# An antibody Fv against a DUF3168 domain-containing protein

The surface this antibody covers on its target, a DUF3168 domain-containing protein, runs from an acidic helix through a leucine-rich turn and into a loop containing aspartate and proline. Beside these lie a lysine-bearing loop and a polar edge.

Target sequence: MNVAERALQLKNKVFEALETDPALLLLADPANIFELAVPIGIKSKPAYIVVQELDYRTTKWADGKPIKDSAVYQIDVYNDSSCDQILAAVIGVMNRMDFQTGILINDFLKDEGLIRKGRRFEANILI

Starting antibody: VH: EVQLVQSGAEVKKPGASVKVSCKASGYTYTRIWVHWVRQAPGQGLEWIGGIYTPRGVTKYRQKFQGRVTMTADTSTSTVYMELSSLRSEDTAVYYCARPDDRSEDLSTRSLFAVWGQGTLVTVSS VL: DVQVTQSPSSLSASVGDRVTITCRSSQSYRSSNGYSYLSWYLHKPGKAPQLLIYEVSNRASGVPDRFSGSGSGTDFTLTISSLQPEDFATYYCMQQTINLSTFGQGTKVEIK

Computed backbone of the complex, before any changes:
């Protein structure tokens, strides 16, 4: 598999883990987990979870073959009230997938009346 | 646009099991819940449970927990509901229902917008 | 378990009448961790149920504007402003939480 195919495989596993996590299922609808952005004109109510792959690259080779990749993800929660419990469950999922939790993003979207709270996640993947 | 076609009527003895199918035709986006609802003669509508079809995650009304199993086959756009240890009070018309979820319509919260035609299950000695 | 109670259980009305059906939940419609949605359905014998109103007040596609929904908290109302011959049916509200969906017991609207 080339680097793009390995990146896609990881993304599919991230969505599967988020969509099947028992703690997250009690807090959010898996149908509201989106890639890249909340769809324009969405009619369902928050909370929304947005998954962004920010980077995926090979970082080590042996005998000209990839042996290690690096992945950077950002996952944001949008809600009209607290995002904290949902984000805690998201962090739990990503930590169990061996992502380390990074920088906090915390914002209020005045025009939408939504709180945005997110985290960056980083992992090394042995091939 | 999306249509749900259910399997045909069933006659069963008490203690048996029944498995009802619900096949979507037309475009079938899979990141949705499919729900099962029944109506016994002279009774109201009763939600049984639902299945999140991409992952097979299920949620059941407590009264059916342990007797109901819902599964999905995404390759055929079909969901199934199996009810075991049948009793006479399980005689009902069983419906599947789902959102009319299209990218242009984004009405993902009209959760029971599209209904199957219903499947009569009769439990008699 | 959430209980959803409709009132009245049945009513008789004439074509042209204004009909009001209420729906009450026994528990809070919203928790700190999720949304509760309320919808209304029409059901005639021998036919599948039909969605009328979703998310309290939004009419489903193809539903005439004589149907309207309102309410908040634990109390919700379906109104038919001028009853038509095709509106004689049983009406159900349904409350959906993140974990379960619950139908009211139904309100049968009969011709007087």
């Amino acid at each position: 598999m080339n680097v793009a195919e390995r990146a896609l495989q990881l993304k599919n596993k991230v969505f599967e883990a988020l969509e099947t996590d028992p703690a997250l299922l009690l807090l959010a609808d898996p149908a509201n987990i989106f890639e890249l952005a909340v769809p324009i004109g969405i009619k369902s109510k928050p909370a929304y979870i947005v998954v962004q792959e920010l980077d995926y690259r090979t970082t080590k080779w042996a005998d000209g073959k990839p042996i290690k990749d690096s992945a950077v993800y950002q996952i944001d929660v949008y809600n009209d009230s607290s995002c904290d419990q949902i984000l805690a469950a998201v962090i739990g999922v990503m930590n169990r997938m061996d992502f380390q939790t990074g920088i906090l993003i915390n914002d209020f979207l005045k025009d939408e009346g939504l709180i945005r709270k997110g985290r960056r996640f980083e992992a090394n993947i042995l091939i | 646009e999306v249509q749900l076609v259910q399997s045909g009527a069933e006659v069963k003895k008490p203690g048996a099991s029944v498995k009802v199918s619900c096949k979507a035709s037309g475009y079938t986006y899979t990141r949705i819940w499919v729900h099962w609802v029944r109506q016994a003669p002279g009774q109201g509508l009763e939600w049984i449970g639902g299945i999140y079809t991409p992952r097979g995650v299920t949620k059941y009304r407590q009264k059916f927990q342990g007797r109901v199993t819902m599964t999905a086959d995404t390759s055929t756009s079909t969901v199934y509901m199996e009810l075991s240890s049948l009793r006479s009070e399980d005689t009902a018309v069983y419906y599947c229902a789902r959102p009319d979820d299209r990218s242009e319509d984004l009405s993902t919260r009209s959760l029971f917008a599209v209904w199957g035609q219903g499947t009569l299950v009769t439990v008699s000695s | 378990d959430v209980q959803v109670t409709q009132s009245p259980s049945s009513l008789s009305a004439s074509v042209g009448d204004r009909v009001t059906i209420t729906c009450r939940s026994s528990q809070s419609y919203r928790s700190s961790n999720g949304y509760s949605y309320l919808s209304w359905y029409l059901h005639k014998p021998g036919k599948a149920p039909q969605l009328l109103i979703y998310e309290v007040s939004n009419r489903a596609s193809g539903v005439p504007d004589r149907f309207s929904g309102s309410g908040s908290g634990t109390d919700f109302t379906l109104t038919i402003s001028s009853l038509q011959p095709e509106d004689f049916a049983t009406y159900y509200c349904m409350q959906q939480t993140i974990n379960l969906s619950t139908f009211g017991q139904g309100t049968k609207v009969e011709i007087k």

All structures and effects on binding described here are computed by a structure prediction model, not measured. Antibody residues carry H: for the heavy chain or L: for the light chain, and target residues have no prefix. Numbering is sequential along each chain and follows no antibody scheme. Each variant is made from the running best, initially the starting antibody.

## The acidic helix and neighbouring loops

Variant 1. What does H:Arg31Tyr/H:Pro54His/L:Ser32Leu/L:Tyr35Val do? In CDR-H1, H:Arg31 forms a salt bridge with Glu19 and hydrogen bonds to the backbone of Pro30 and Ile33. L:Tyr35 in CDR-L1 rests against Lys45, while the other two lack steady contacts.

Prediction: The variant is strongly disfavored by the calculation, which finds no reliable placement for it. Losing the arginine's charge and hydrogen bonds may contribute, but the replacements cannot be judged separately.

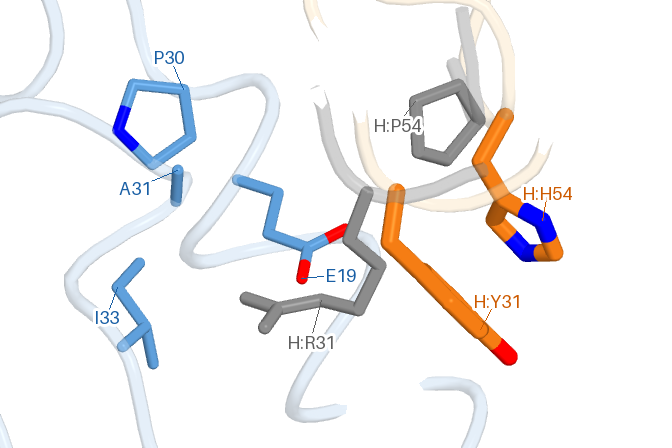
H:Arg31Tyr/H:Pro54His laid onto the earlier pose near Glu19, Pro30 and Ile33, with old side chains gray, new ones orange and target residues blue. The close-ups each come from a single predicted structure, whose polar contacts are dashed; the text counts only contacts that most of the models share.

Variant 2. How does H:Leu106Met fare? This CDR-H3 leucine lies against Gly41 and Ile42.

Prediction: Predicted affinity is essentially unchanged, and the leucine stays. Methionine makes no lasting contact, which suggests that this packing contributes little.

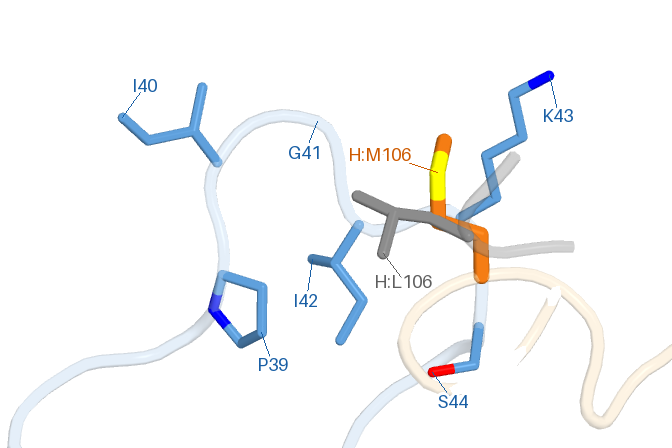
H:Leu106Met beside the target segment from Pro39 to Ser44.

Variant 3. What follows from H:Arg55Leu/H:Val57Tyr/H:Asp105Asn? In CDR-H2, H:Arg55 lies along Glu16, Glu19 and Thr20 and forms a salt bridge with Glu19, while H:Val57 meets Thr20 and Leu25. H:Asp105 in CDR-H3 only grazes Lys43.

Prediction: This antibody is far less likely to bind, by the model, and its position on the target is uncertain. A salt bridge is removed, and tyrosine may be too large for the valine's space.

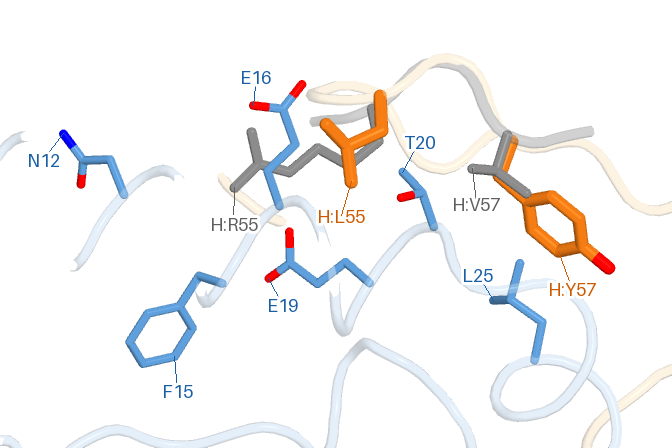
H:Arg55Leu/H:Val57Tyr near Glu16, Glu19, Thr20 and Leu25.

Variant 4. What happens with H:Tyr52Asn/H:Leu106Phe/L:Tyr35Trp/L:Tyr54Asn? H:Tyr52 in CDR-H2 hydrogen bonds to Glu19 and covers Glu19, Pro30 and Ala31. H:Leu106 touches Gly41 and Ile42, L:Tyr35 touches Lys45, and framework residue L:Tyr54 has no steady partner.

Prediction: Predicted affinity decreases sharply. No dependable complex emerges, so contacts cannot explain why, though asparagine would be a poor substitute for a ring against Pro30.

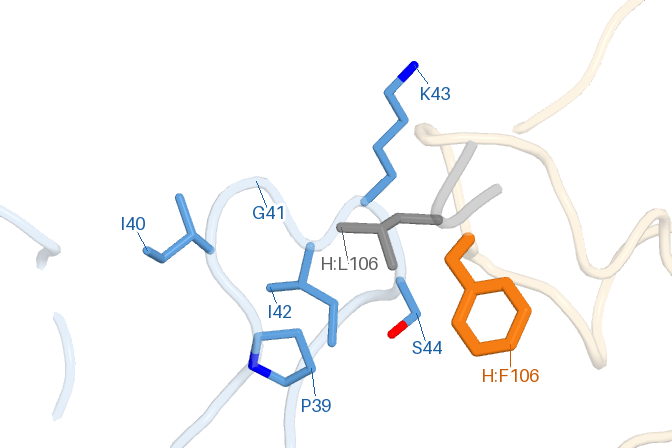
H:Leu106Phe laid onto the earlier pose, beside Pro39 to Ser44.

## The leucine-rich turn and the helix face

Variant 5. What is the effect of H:Tyr52Phe/H:Arg55Val/L:Ile98Leu? Both heavy-chain residues make polar contacts with Glu19, and L:Ile98 in CDR-L3 sits against Leu26, Ala28 and Asp29.

Prediction: The modelled interface improves, and this becomes the running best. H:Phe52 and H:Val55 keep their predecessors' packing without the polar bonds, and L:Leu98 meets Leu27, Ala28 and Asp29. L:Tyr54 reaches Lys43, while hydrogen bonds from H:Arg31 to Ile33 and H:Lys59 to Leu25 lapse. Nonpolar packing appears sufficient at the replaced sites, although no one replacement can take the credit.

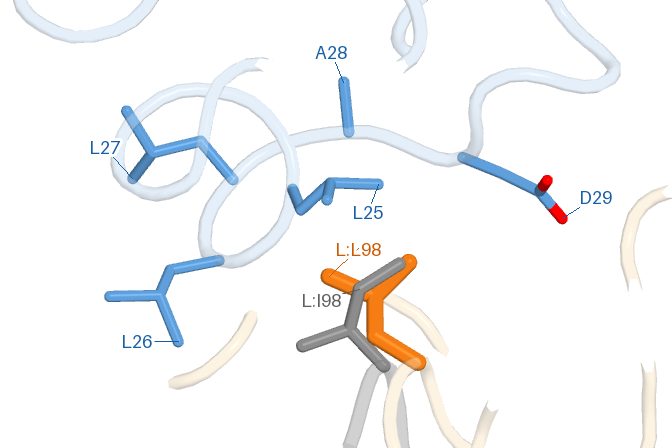
L:Ile98Leu beside the stretch from Leu25 to Asp29.

Variant 6. Where does H:Arg31His/L:Tyr37Asp/L:Leu98Pro lead? H:Arg31 now touches Phe15 and pairs with Glu19. L:Tyr37 in CDR-L1 contacts Ser44 and hydrogen bonds to the Lys45 backbone, and L:Leu98 covers Leu27 to Asp29.

Prediction: The calculation heavily disfavors it and cannot settle on a placement. Any of the three could be responsible: histidine is shorter than arginine and mostly neutral, aspartate lacks the ring, and proline constrains the backbone.

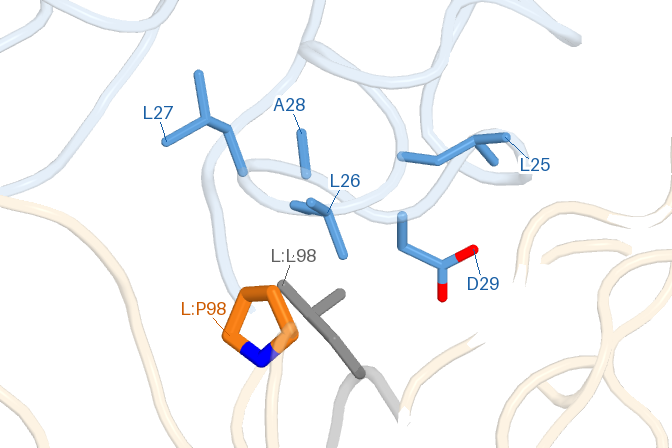
L:Leu98Pro with target residues Leu25 to Asp29.

Variant 7. How does the model treat H:Val55Tyr/H:Ser107Asp/L:Leu98Ile? H:Val55 contacts Glu16, Glu19 and Thr20, and L:Leu98 contacts Leu27 to Asp29. In CDR-H3, H:Ser107 touches Ile42 and hydrogen bonds through its backbone to Ser44.

Prediction: The modelled interface deteriorates greatly. H:Tyr55 keeps the helix contacts, H:Asp107 switches to Lys43 and bonds to its backbone, and L:Ile98 loses Asp29. These modest changes do not readily explain so large a decline.

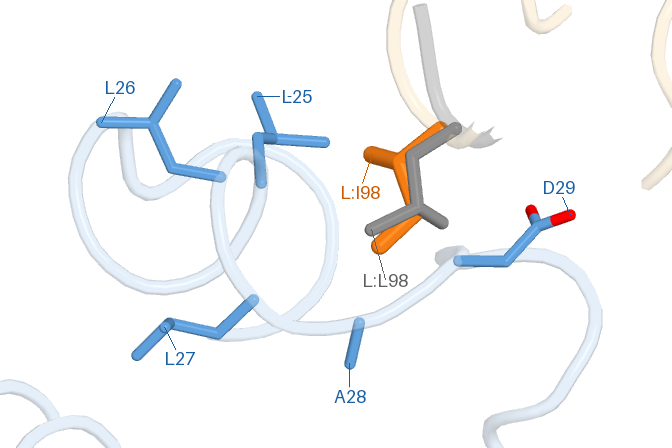
L:Leu98Ile near Leu27, Ala28 and Asp29.

## Around Glu19 and Thr20

Variant 8. What does H:Pro54Lys change? This CDR-H2 proline has no steady contact with the target.

Prediction: Predicted affinity increases, and the lysine joins the running best. It lies against Glu19 and forms a salt bridge with it. H:Arg31 regains hydrogen bonds to the Pro30 and Ile33 backbone, as does H:Lys59 to Leu25. A long, positive side chain probably suits this position because it can reach the acidic helix.

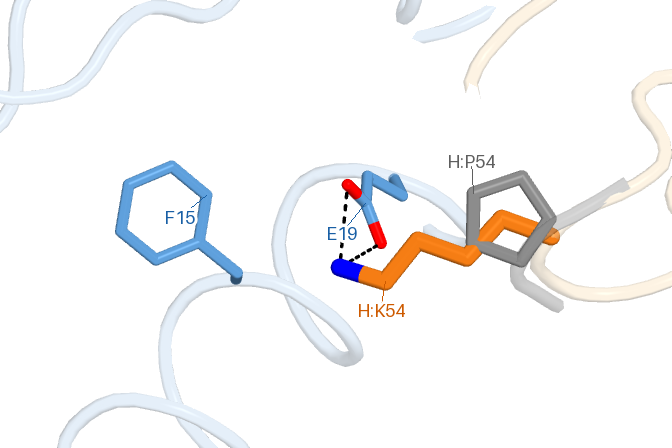
H:Pro54Lys with Phe15 and Glu19.

Variant 9. What comes of H:Val57His? The valine sits against Thr20 and Leu25.

Prediction: By the model, binding becomes far less likely. Histidine keeps Leu25 but loses Thr20, and nearby H:Lys59 loses its bond to the Leu25 backbone. Despite some new packing elsewhere, the larger, more polar ring seems to fit this spot poorly.

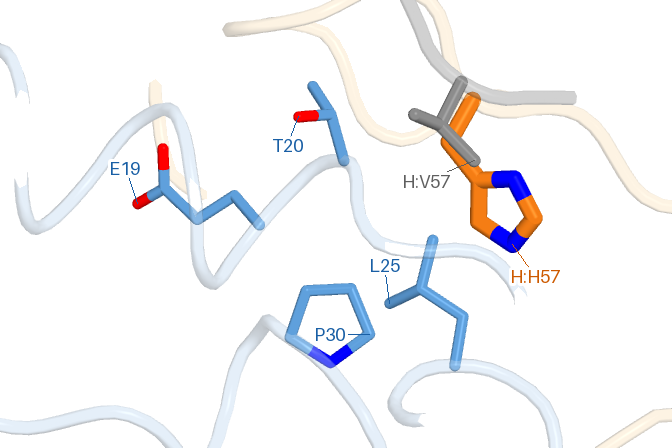
H:Val57His among Glu19, Thr20, Leu25 and Pro30.

## From the helix to the Asp29 and Lys43 loops

Variant 10. How does H:Lys54Leu/H:Ser107Phe/H:Arg109Thr/L:Tyr37Phe compare? H:Lys54 pairs with Glu19, H:Ser107 brushes Lys43 and Ser44, H:Arg109 rests on Ser44, and L:Tyr37 hydrogen bonds to the Lys45 backbone.

Prediction: There is a large decrease in predicted affinity. H:Leu54 hardly reaches Glu19, H:Phe107 finds no partner, and L:Phe37 touches Lys45 without a hydrogen bond. H:Thr109 gains a hydrogen bond to Asp29, apparently too little to offset the lost polar contacts.

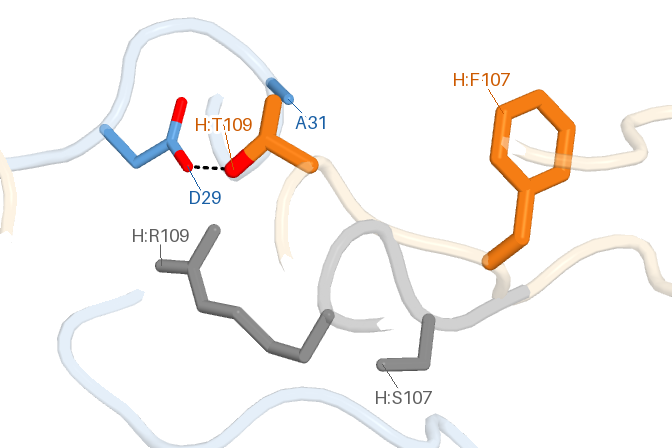
H:Arg109Thr/H:Ser107Phe near Asp29 and Ala31, with the old binder laid onto the new pose.

Variant 11. What results from H:Arg31Tyr/H:Lys59Thr/H:Thr108Glu? H:Arg31 links Glu19 with the Pro30 and Ile33 backbone, and H:Lys59 in CDR-H2 bonds to the Leu25 backbone. H:Thr108 in CDR-H3 skims Asp29, Ala31, Asn32 and Ser44.

Prediction: This set is strongly disfavored by the calculation. None of the new side chains holds a contact, the antibody shifts, and L:Arg30 loses its salt bridge with Asp80. Removing two positive charges and adding a negative one plausibly suits this acidic region badly.

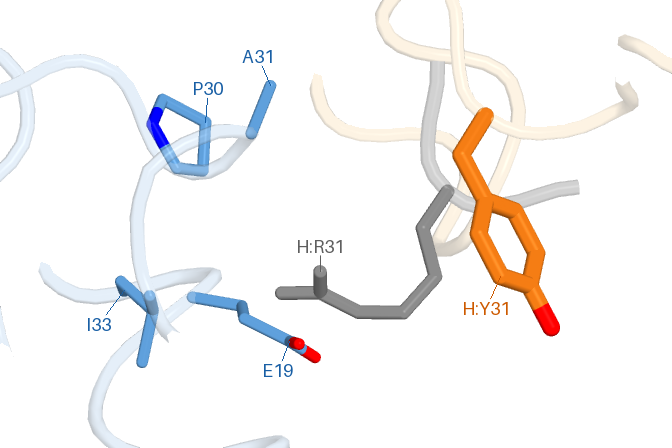
H:Arg31Tyr with Glu19, Pro30, Ala31 and Ile33.

Variant 12. What about H:Val55Thr/H:Leu111Pro/L:Ser36Asn/L:Ser101Ala? H:Val55 touches Glu19 and Thr20. The others, in CDR-H3, CDR-L1 and CDR-L3 respectively, make no steady target contact.

Prediction: The modelled interface deteriorates markedly. H:Thr55 keeps the valine's contacts, but the antibody moves. CDR-H3 gains contacts with Asp29 and Ser44, while H:Phe52 leaves Glu19 and L:Arg30 loses its bridge to Asp80. Altered loop shapes may be involved, but the contacts identify no clear cause.

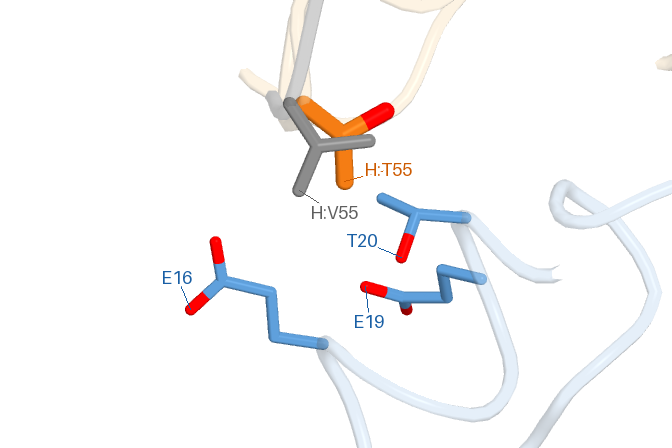
H:Val55Thr beside Glu16, Glu19 and Thr20.

Variant 13. How does H:Phe52Tyr/H:Thr53Val/H:Val55Arg/L:Leu98Ile, which restores three starting residues, turn out? H:Phe52 covers Glu19, Pro30 and Ala31, H:Val55 meets Glu19 and Thr20, and L:Leu98 spans Leu26 to Asp29. H:Thr53 has no steady partner.

Prediction: The calculation finds little difference, so the running best stands. H:Arg55 forms a salt bridge with Glu19 as H:Arg31 loses its own, which may amount to an even trade. H:Tyr52 still covers Pro30 and Ala31, and L:Ile98 gives up Leu27.

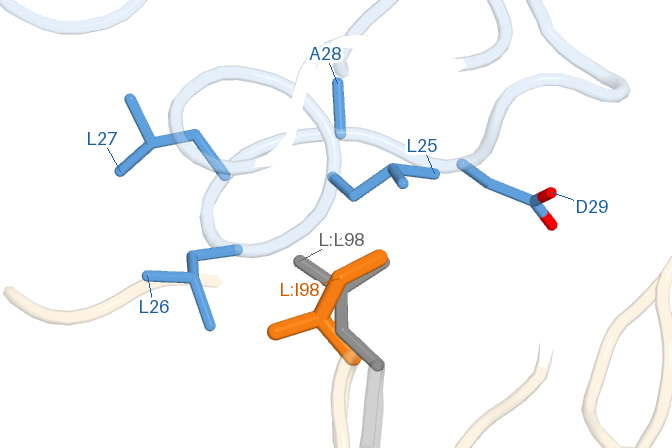
L:Leu98Ile alongside Leu25 to Asp29.

Variant 14. What does H:Glu104Gly/H:Thr108Met/H:Leu111Pro/L:Leu100Gly do? Among these CDR-H3 and CDR-L3 residues, H:Thr108 lightly touches Asp29, Ala31, Asn32 and Ser44, and the rest have no lasting contact.

Prediction: The variant is favored by the calculation and becomes the running best. The antibody shifts, H:Gly104 makes backbone-to-backbone hydrogen bonds with Lys43 and Ser44, and the H:Met108 backbone bonds to Asp29. At Asp80, a hydrogen bond from L:Asn33 takes the place of the L:Arg30 salt bridge. Together, the replacements probably reshape CDR-H3 so that its main chain meets the target. H:Leu111Pro also appeared in variant 12, so it guarantees no gain.

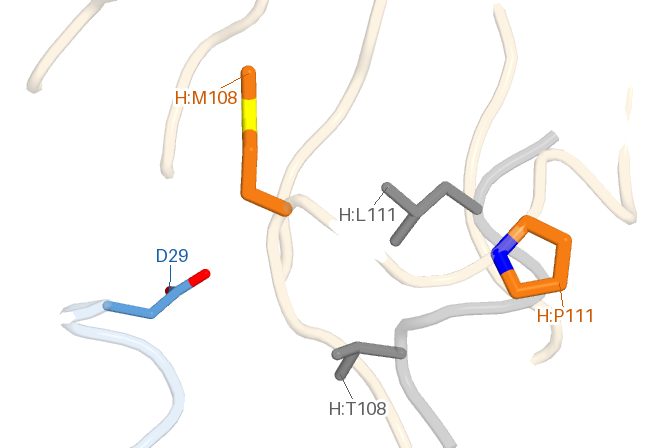
H:Thr108Met/H:Leu111Pro with Asp29, the old binder laid onto the new pose.

Variant 15. What happens with H:Phe52Tyr/H:Val55Arg/H:Gly104Glu? H:Phe52 lies on Pro30 and Ala31, H:Val55 meets Glu19 and Thr20, and H:Gly104 bonds to the Lys43 and Ser44 backbone.

Prediction: Predicted affinity decreases, and these replacements are not kept. H:Tyr52 packs as before, and H:Glu104 retains the bond to Lys43 but not Ser44. H:Arg55 again pairs with Glu19 as H:Arg31 lets go. A similar exchange in variant 13 came with no net cost, which points tentatively to the loss of glycine.

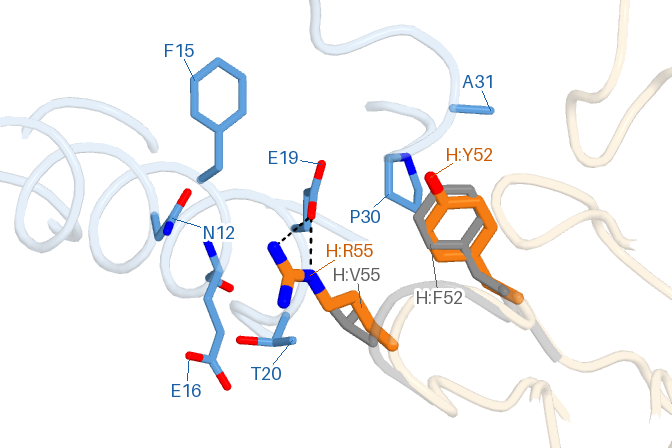
H:Val55Arg/H:Phe52Tyr near Glu16, Glu19, Thr20, Pro30 and Ala31.

## The whole interface

Variant 14 is the overall best, combining its own replacements with those of variants 5 and 8. By the model, it is far more likely to bind than the starting antibody, and its interface is predicted with confidence.

Its sequence: VH: EVQLVQSGAEVKKPGASVKVSCKASGYTYTRIWVHWVRQAPGQGLEWIGGIFTKVGVTKYRQKFQGRVTMTADTSTSTVYMELSSLRSEDTAVYYCARPDDRSGDLSMRSPFAVWGQGTLVTVSS VL: DVQVTQSPSSLSASVGDRVTITCRSSQSYRSSNGYSYLSWYLHKPGKAPQLLIYEVSNRASGVPDRFSGSGSGTDFTLTISSLQPEDFATYYCMQQTLNGSTFGQGTKVEIK

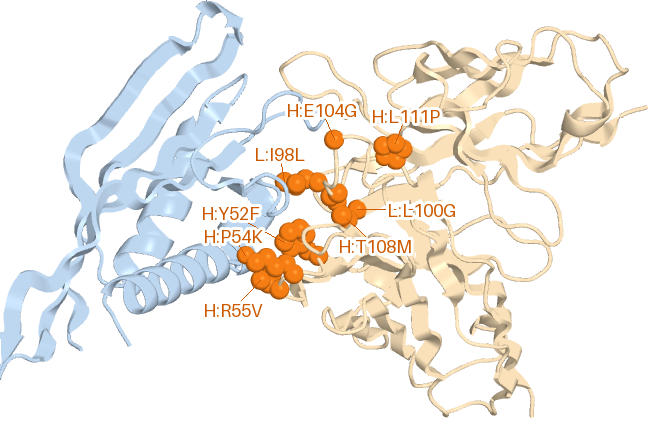
The final complex, with the target pale blue, the binder pale orange and side chains that differ from the start as orange spheres.

At the acidic helix, the predictions favor long, positive side chains at H:31 and H:54, both paired with Glu19. Around them they favor an aromatic ring at H:52 over Pro30 and Ala31, compact valines at H:55 and H:57, and an aliphatic residue at L:98 against the leucine-rich turn. The best model also keeps H:Lys59 on the Leu25 backbone and H:Trp33, never varied, on Asp29 and Pro30.

At the loops, the predictions favor a CDR-H3 whose backbone reaches Asp29, Lys43 and Ser44, with glycine at H:104. L:Tyr35, L:Tyr37 and the oppositely charged L:Glu55 surround Lys45, while small, polar L:Ser32 and L:Asn33 hydrogen bond to Asp80.

The clearest replacement to avoid is histidine at H:57, which was strongly disfavored on its own. Every variant replacing H:Arg31, L:Tyr35 or L:Tyr37 was also disfavored, though always alongside other changes. With H:Lys54 present, variants adding arginine at H:55 bring no predicted gain, perhaps because it displaces H:Arg31 from Glu19.